Student: The target is a putative metal-dependent phosphohydrolase from an Acidobacteriota bacterium.

Target sequence: MPEHILLKRGPLTDEEWAIMKQHPIVGERICSPLKSFRLVLPVIRHHHEKMDGSGYPDGLKGEQIPITVRILQIVDIYDALTTERPYRKALPPEEAFSIMRAEAERGWWDASVLDEFEAMVLGYTLLQPARSGRE

Starting minibinder: SLSRSEYRAYAEYDRLAGLADALDEASEGVLPYLSPEKRRRFEAALREFRRERPEPGRPPKDVEDALRKTAAMDRVLFTFVDRIEKILQ

Modelled complex:
């Protein structure tokens, strides 16, 4: 992943989103493995932060959480919910987003990032994110 | 069938297991680029990470097991990242 995307704190462009969707942790293909690894570690460290500040290890709140972390959280849990396993069936995308939306309403995820991700997955425009993923 | 909260518990385990696998693979790629002293310290941390994490490829037996393995994975991931950040300073 390009260094500027990894450390960016504002909204991502569509191209940056495409890069993040492939492998948000794996920046080593762009730089030397060591340099790339050093840039990825903060993303992994803050993976458990929540928008309401109730997460760990640092208790980051809102925009203190790097945008790449906020995107990773959403992409990873969506993938986990929608990938079939021997011990559980994959959920349909609508049901996965219903669960994730409820969690965002509790203050866990970035709702704007979730709106963008849902629109990309389902083919909606970004202009109407609040209505996407309704049951 | 599973409730929504049960699906979410299993999904959380899967998410962290995937992160642990990705971090393990990335760690192997870094080793040749470290000084001998840092490499030895990093390899020790990596061995501990591999030993302490819930066994890869073993599905949770039930929801309680998924929650337990998720908590264990969280601790192991955080401990490992903290250690290697200090080694790579």
């Amino acid at each position: 992943m390009p260094e500027h995307i990894l450390l960016k704190r504002g909204p991502l462009t569509d191209e940056e989103w495409a890069i993040m969707k492939q492998h948000p942790i794996v920046g080593e293909r762009i730089c030397s493995p060591l340099k790339s690894f050093r840039l990825v570690l903060p993303v992994i460290r803050h993976h458990h932060e929540k928008m309401d500040g109730s997460g760990y290890p640092d208790g980051l709140k809102g925009e203190q959480i790097p945008i790449t972390v906020r995107i990773l959280q959403i992409v990873d849990i969506y993938d986990a919910l929608t990938t079939e396993r021997p011990y559980r069936k994959a959920l349909p995308p609508e049901e996965a987003f219903s669960i994730m939306r409820a969690e965002a309403e509790r203050g866990w995820w970035d709702a704007s990032v979730l709106d963008e991700f849902e629109a990309m997955v389902l083919g909606y425009t970004l202009l109407q994110p609040a209505r996407s993923g309704r049951e | 069938s599973l409730s929504r909260s049960e699906y979410r518990a299993y999904a959380e385990y899967d998410r962290l297991a995937g992160l642990a696998d990705a971090l393990d693979e990335a760690s192997e790629g870094v080793l040749p680029y470290l000084s001998p002293e840092k490499r030895r310290r990093f390899e020790a941390a990596l061995r501990e990470f591999r030993r302490e994490r819930p066994e890869p490829g073993r599905p949770p037996k039930d929801v309680e097991d998924a929650l337990r393995k998720t908590a264990a994975m969280d601790r192991v991931l955080f401990t490992f990242v903290d250690r290697i950040e200090k080694i790579l300073q």

Tutor: All the structures and binding outcomes here are model predictions, so experiments might show something different.

Student: Where does R4Y+E12K+D74E land relative to the starting design?

Tutor: Below it in predicted binding, and in a different pose. In the binder's first helix, Y4 trades arginine's hydrogen bond to target S98 for one to E103, while K12 reaches the backbone of target I44 and R45. In the third helix, the longer E74 loses aspartate's hydrogen bonds to target H48 and Y56. The new bonds apparently don't make up for the old, and the start remains the working design.

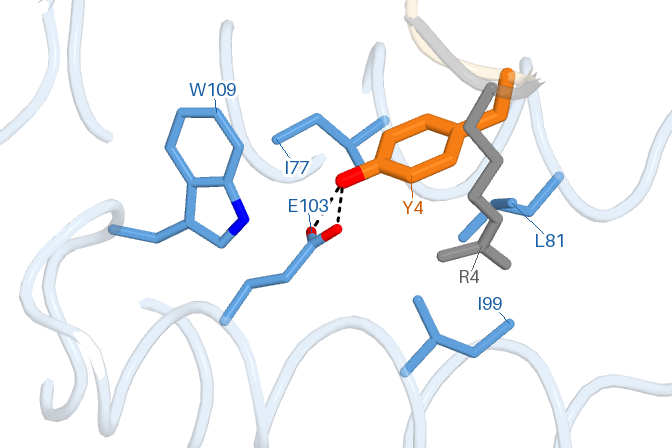
R4Y near target I77, L81, I99 and E103, with the old binder laid onto the new pose, the old side chain gray, the new one orange and target residues blue. Throughout, dashed lines are the polar contacts of just the one model drawn; the text follows the consensus of the predictions, so the two can differ.

Student: Is E12V+Y13R worse at binding than the working design?

Tutor: Yes, it is predicted to be worse. V12 only grazes the target, as glutamate did, and R13 gains a hydrogen bond to target Y87. But binder R8 and R15 lose contact with target I77, and binder D14 stops packing against target R85. That loosening along the first helix may outweigh the added bond.

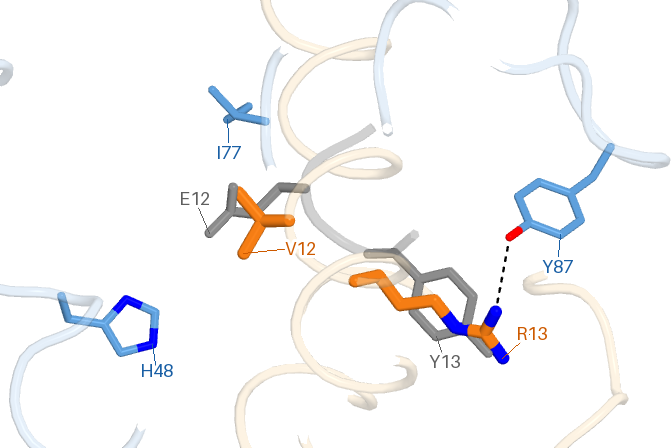
E12V+Y13R with target H48, I77 and Y87.

Student: Is E12R+L19A likely to hurt the interaction?

Tutor: Yes, it likely hurts it badly. The model cannot place this mutant with confidence, so there are no new contacts to interpret. Binder E12 only brushed target I77, whereas binder L19 rested against target H47. Trimming that leucine could remove useful packing, though the charge reversal may also matter.

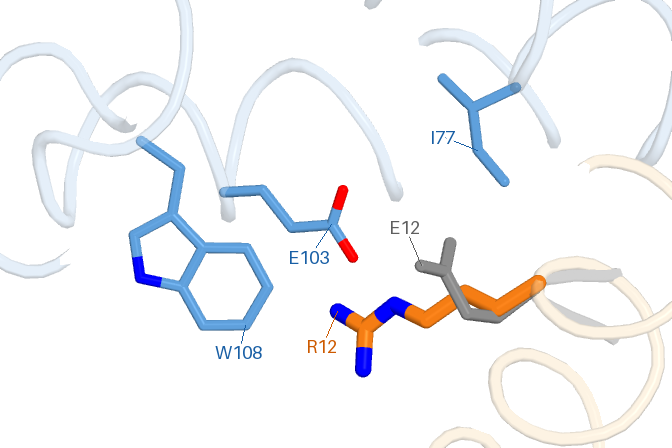
E12R near target I77, E103 and W108, with the mutant laid onto the earlier design's pose.

Student: Should F78Y+V81L be considered a gain-of-binding mutant?

Tutor: Yes, it gains predicted binding and becomes the working design. Both positions are in the binder's third helix. Y78 keeps phenylalanine's packing on target R45 and P57, adds H48 and Y56, and hydrogen-bonds to the R45 backbone. The longer L81 keeps target I44 and R45 and reaches L41, which binder I84 and E85 stop touching. Either change could help, since each extends an existing contact.

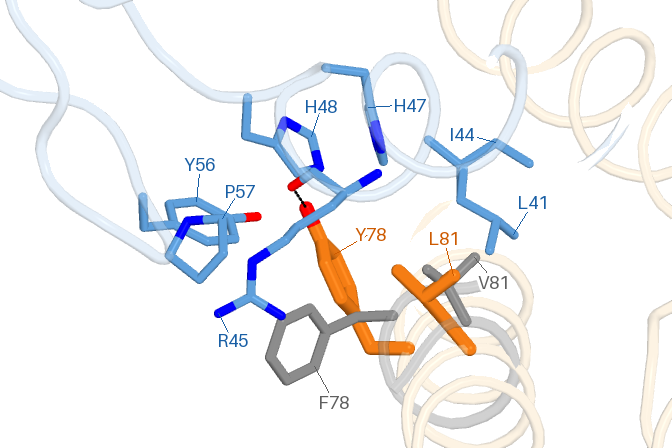
F78Y+V81L among target L41, I44, R45, H48, Y56 and P57.

Student: Any binding penalty from L2M+R4W+Y78D?

Tutor: Yes, a large predicted penalty. Binder position 2 hardly touches the target either way, and W4 packs on target L91 and I99 but lacks the bond to S98. D78 loses all of tyrosine's steady contacts, and binder E85 loses its salt bridge to target R45. A short, charged side chain is probably a poor substitute for a ring at 78.

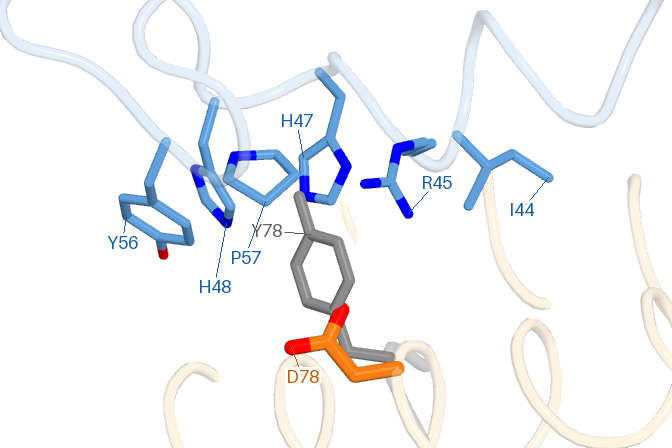
Y78D with target R45, H48, Y56 and P57.

Student: What's the likely effect of R4W+L34T+E85R?

Tutor: Likely a large loss in binding. W4 again lacks the bond to target S98, and binder loop position 34 makes only glancing contact before and after. R85 replaces the binder's salt bridge to target R45 with a like charge that finds no steady partner. That reversal is a plausible cause, though it isn't tested alone.

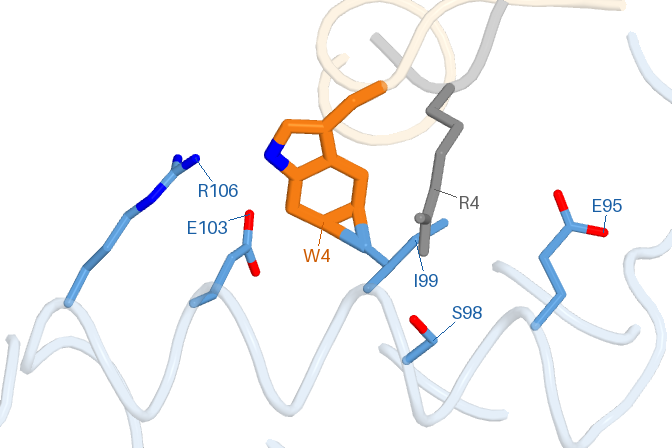
R4W near target S98, I99 and E103.

Student: Where does G29L+Y33R land relative to the working design?

Tutor: On par in predicted binding, so it isn't carried forward. Late in the binder's first helix, L29 packs against target P33, which glycine only skimmed, and R33 leans on that proline as tyrosine did. This edge seems tolerant, with little reward for extra packing.

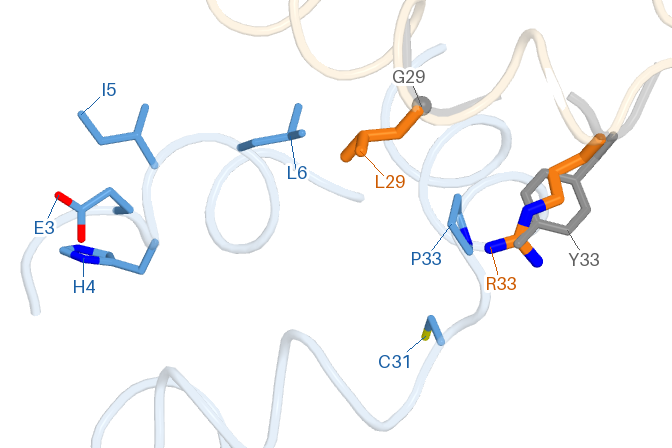
G29L+Y33R around target P33.

Student: Is Y7H+E64A worse at binding than the working design?

Tutor: No, it is predicted to be better, and it becomes the working design. In the binder's first helix, the smaller H7 keeps tyrosine's contact with target L91 and gives up R88. Position 64, in the third helix, has no lasting target contact as either residue. These contacts don't explain the gain.

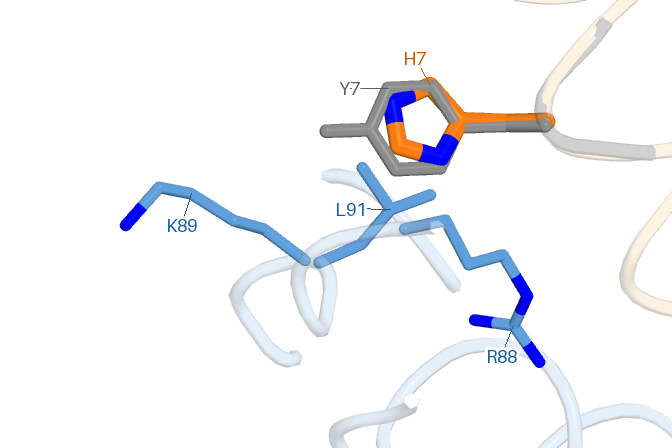
Y7H beside target R88, K89 and L91.

Student: Is A11N+L34F likely to hurt the interaction?

Tutor: Yes, it likely does. Binder A11 sits against target A80 and L81. Asparagine keeps L81 and hydrogen-bonds to target R88, but loses A80, while binder Y10 stops packing on R88. Binder F34 has no stable contact. I infer that the nonpolar patch under position 11 suits a small methyl group better than an amide.

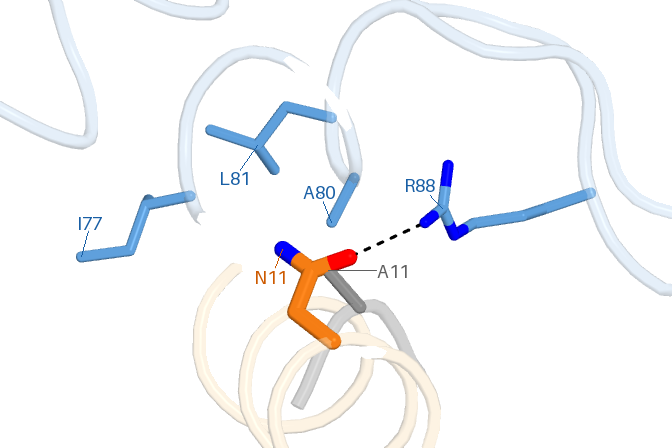
A11N with target I77, A80, L81 and R88.

Student: Should L16F+L23N+Y78F be considered a gain-of-binding mutant?

Tutor: No, it loses a great deal of predicted binding. Binder F16 gains packing on target H47 and H48, and N23 touches target I44 where leucine touched F37. Without its hydroxyl, binder F78 loses the bond to the target R45 backbone and the contact with H48, and binder D74 loses its bond to H48 too. This supports a role for the hydroxyl, although the other changes may share responsibility.

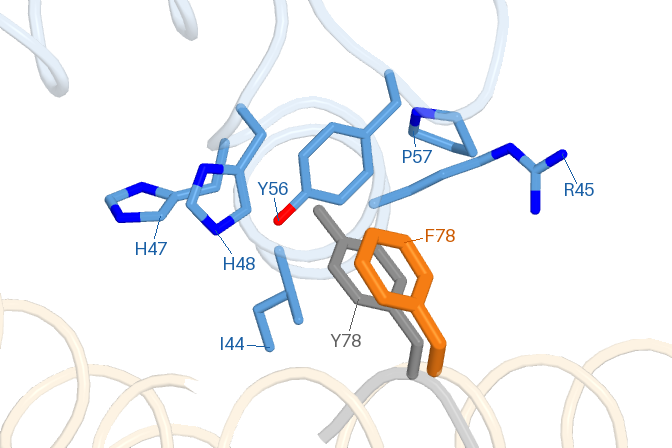
Y78F with target R45, H48, Y56 and P57.

Student: Any binding penalty from R4P+L23I?

Tutor: Yes, the model predicts a penalty. Binder I23 keeps target F37 and adds I44, which looks harmless. Binder P4 still touches target I99 but cannot hydrogen-bond to S98, and proline also constrains the backbone. Every replacement for R4 so far loses that bond and fares worse, though always alongside other changes.

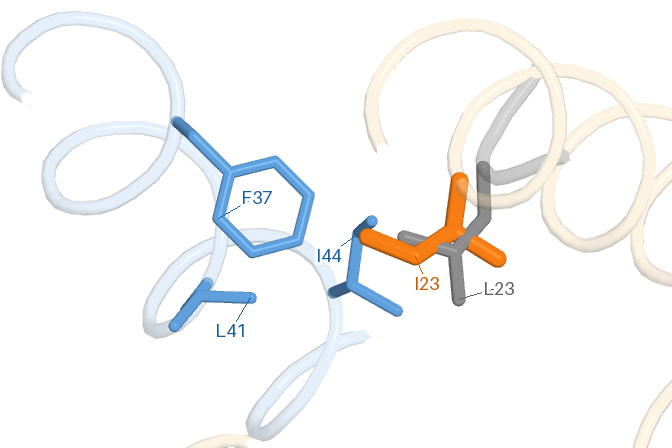
L23I near target F37, L41 and I44.

Student: What's the likely effect of L16I+L77I+D82N?

Tutor: Likely no real change in binding, so the working design stays. Like the leucines before them, binder I16 only brushes target H48, now with H47, and binder I77 only brushes target I44. Binder N82 gains a hydrogen bond to target R45, which aspartate scarcely reached here, without evident benefit.

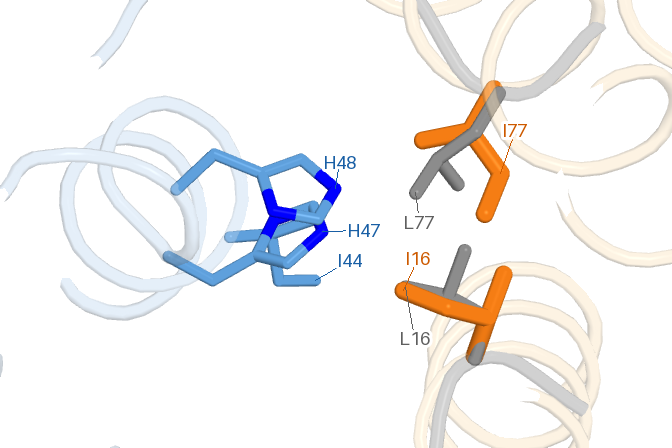
L16I+L77I near target I44, H47 and H48.

Student: Where does H7R+A71R+L81I land relative to the working design?

Tutor: Far below it in predicted binding. Binder R7 keeps the contact with target L91, and position 71 stays clear of the target. Binder I81 keeps target I44 but loses L41 and R45. Isoleucine branches close to the backbone, like the original valine, so leucine's shape may fit better. The added positive charges could also contribute.

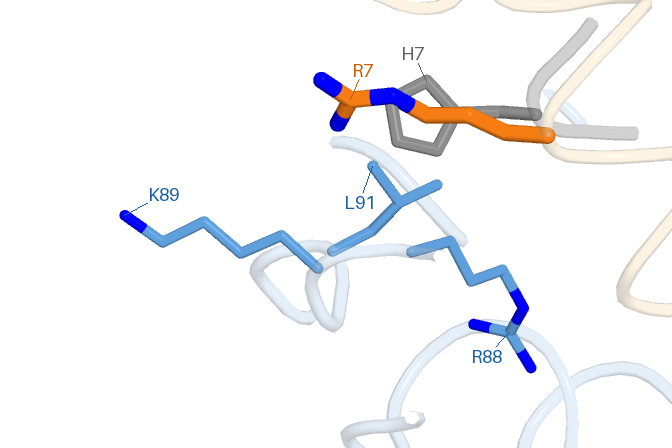
H7R beside target R88, K89 and L91.

Student: Is Y10F+A11E+L19H worse at binding than the working design?

Tutor: Yes, the prediction is worse. Binder F10 keeps target Y87 but loses R88. Binder E11 forms a salt bridge with R88 but gives up target A80 and L81. Binder H19 keeps target H47 and bonds to D76, but loses I44. As with A11N, new polar contacts seem not to repay lost nonpolar packing.

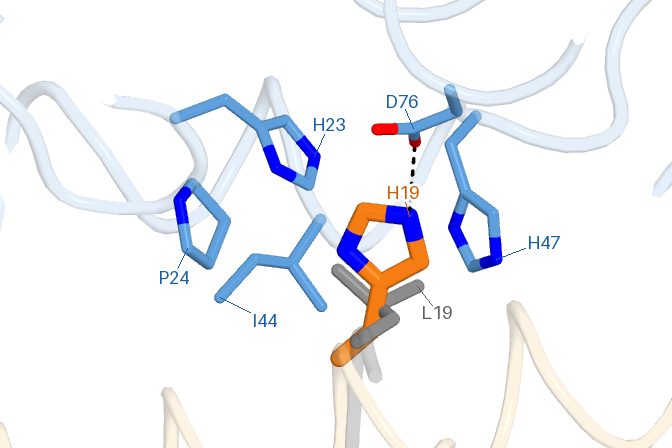
L19H with target I44, H47 and D76.

Student: Is D14W+V30F+L81W likely to hurt the interaction?

Tutor: Yes, it likely hurts it severely. Binder D14 forms salt bridges with target R85 and R88 and a hydrogen bond with Y87, whereas tryptophan merely packs on R85 and P86. Binder F30 keeps target L34 and F37, and binder W81 keeps leucine's partners while bonding to the target L41 backbone. Losing the acid at this positively charged loop is the clearest suspect, though the added bulk may matter.

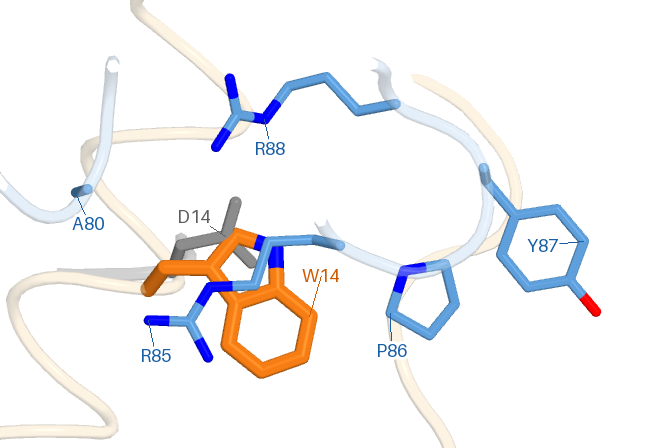
D14W against target R85, P86, Y87 and R88.

Student: Should F42L+E55D+K61E be considered a gain-of-binding mutant?

Tutor: Yes, it gains binding in the model and becomes the working design. In the binder's second helix, L42 gives up phenylalanine's contact with target F37, while binder A26 gains target V40. Binder loop positions 55 and 61 make no steady target contact before or after, so the contacts leave this gain largely unexplained.

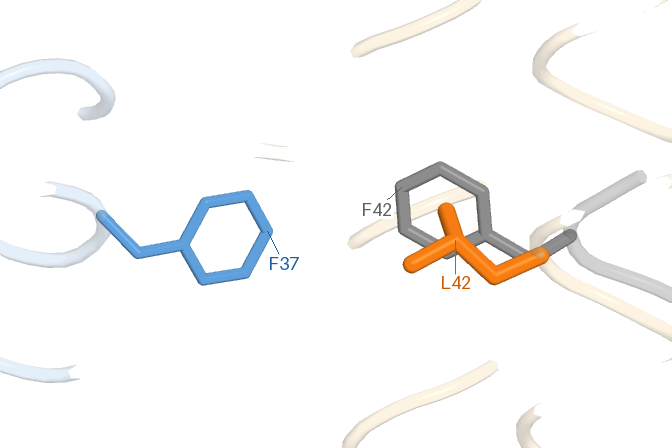
F42L near target F37.

Student: Any binding penalty from P59D+V76A+L77M?

Tutor: None; it's a predicted bonus, and this is now the working design. Binder D59, in a loop, packs on target Y87 as proline did. In the third helix, M77 keeps leucine's contact with target I44, and position 76 stays off the target. Elsewhere, binder Y13 gains packing on Y87 and binder R15 bonds to target H47, though contacts with V40 and H47 are lost at binder L23 and Y78. The benefit may be indirect, with no single change isolated.

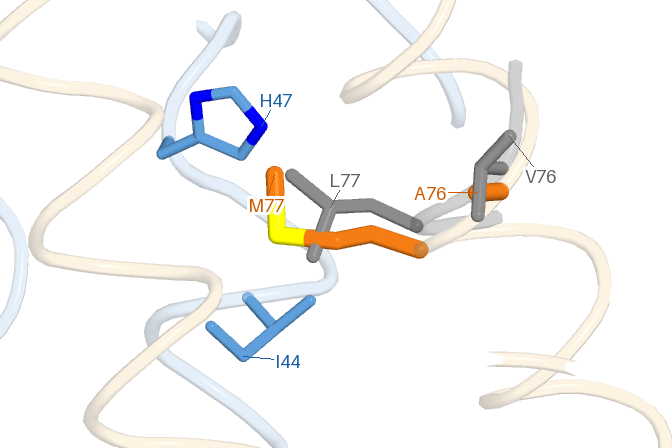
V76A+L77M near target I44 and H47.

Student: What's the likely effect of L23E+V30I?

Tutor: Likely no real change in binding, and it isn't kept. Binder E23 touches target I44 as leucine did, perhaps through the nonpolar part of its side chain. Binder I30 keeps target F37 and trades L34 for L6. Similar packing probably explains the similar result.

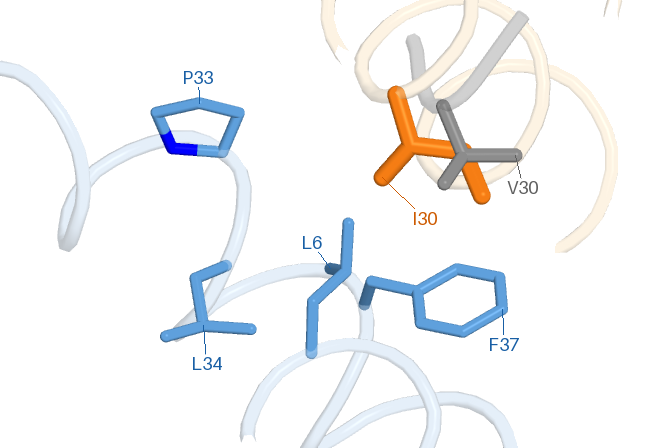
V30I with target L6, P33, L34 and F37.

Student: Where does L2F+L34Y+I84R land relative to the working design?

Tutor: Far below it in predicted binding, with no trustworthy pose. Beforehand, binder L2 lay against target R88, binder L34 had no steady contact, and binder I84 packed on target F37 and L41. A charge on that hydrophobic patch is a plausible problem, but without a pose this is only inference.

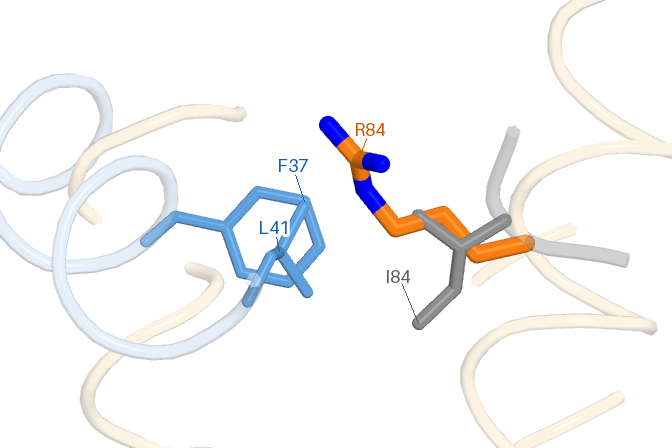
I84R near target F37 and L41, with the mutant laid onto the earlier design's pose.

Student: Which design is best overall?

Tutor: The one carrying F78Y+V81L, Y7H+E64A, F42L+E55D+K61E and P59D+V76A+L77M. Its predicted binding is far better than the start's, with a confidently modelled interface.

Final sequence: SLSRSEHRAYAEYDRLAGLADALDEASEGVLPYLSPEKRRRLEAALREFRRERPDPGRDPEDVADALRKTAAMDRAMYTFLDRIEKILQ

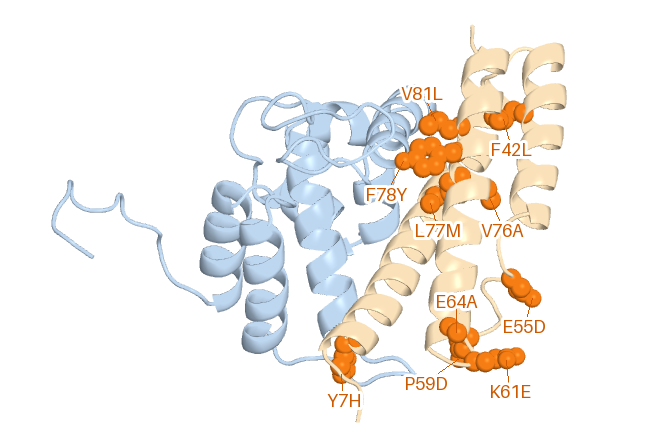
The final complex, with the target pale blue, the binder pale orange and side chains that differ from the start as orange spheres.

Student: What does this target want from a binder?

Tutor: The predictions favor an interface carried by the binder's first and third helices, though grouped changes make each position's role an inference.

In the first helix, they favor arginine at 4 for target S98 and at 8 for target E103, a small nonpolar residue at 11 against target A80 and L81, aspartate at 14 for target R85, Y87 and R88, and leucine at 19 against target I44 and H47.

In the third, they favor aspartate at 74 for target H47, H48 and Y56, and tyrosine at 78 to pack and to bond with the target R45 backbone. Leucine at 81 and isoleucine at 84 cover the hydrophobic surface around target F37 and L41, and glutamate at 85 pairs with R45.

Binder positions 29 and 33 appear tolerant. The predictions argue against removing the acids that face target arginines, putting polar or charged groups at binder 11 or 84, and giving up close packing for a new hydrogen bond or salt bridge.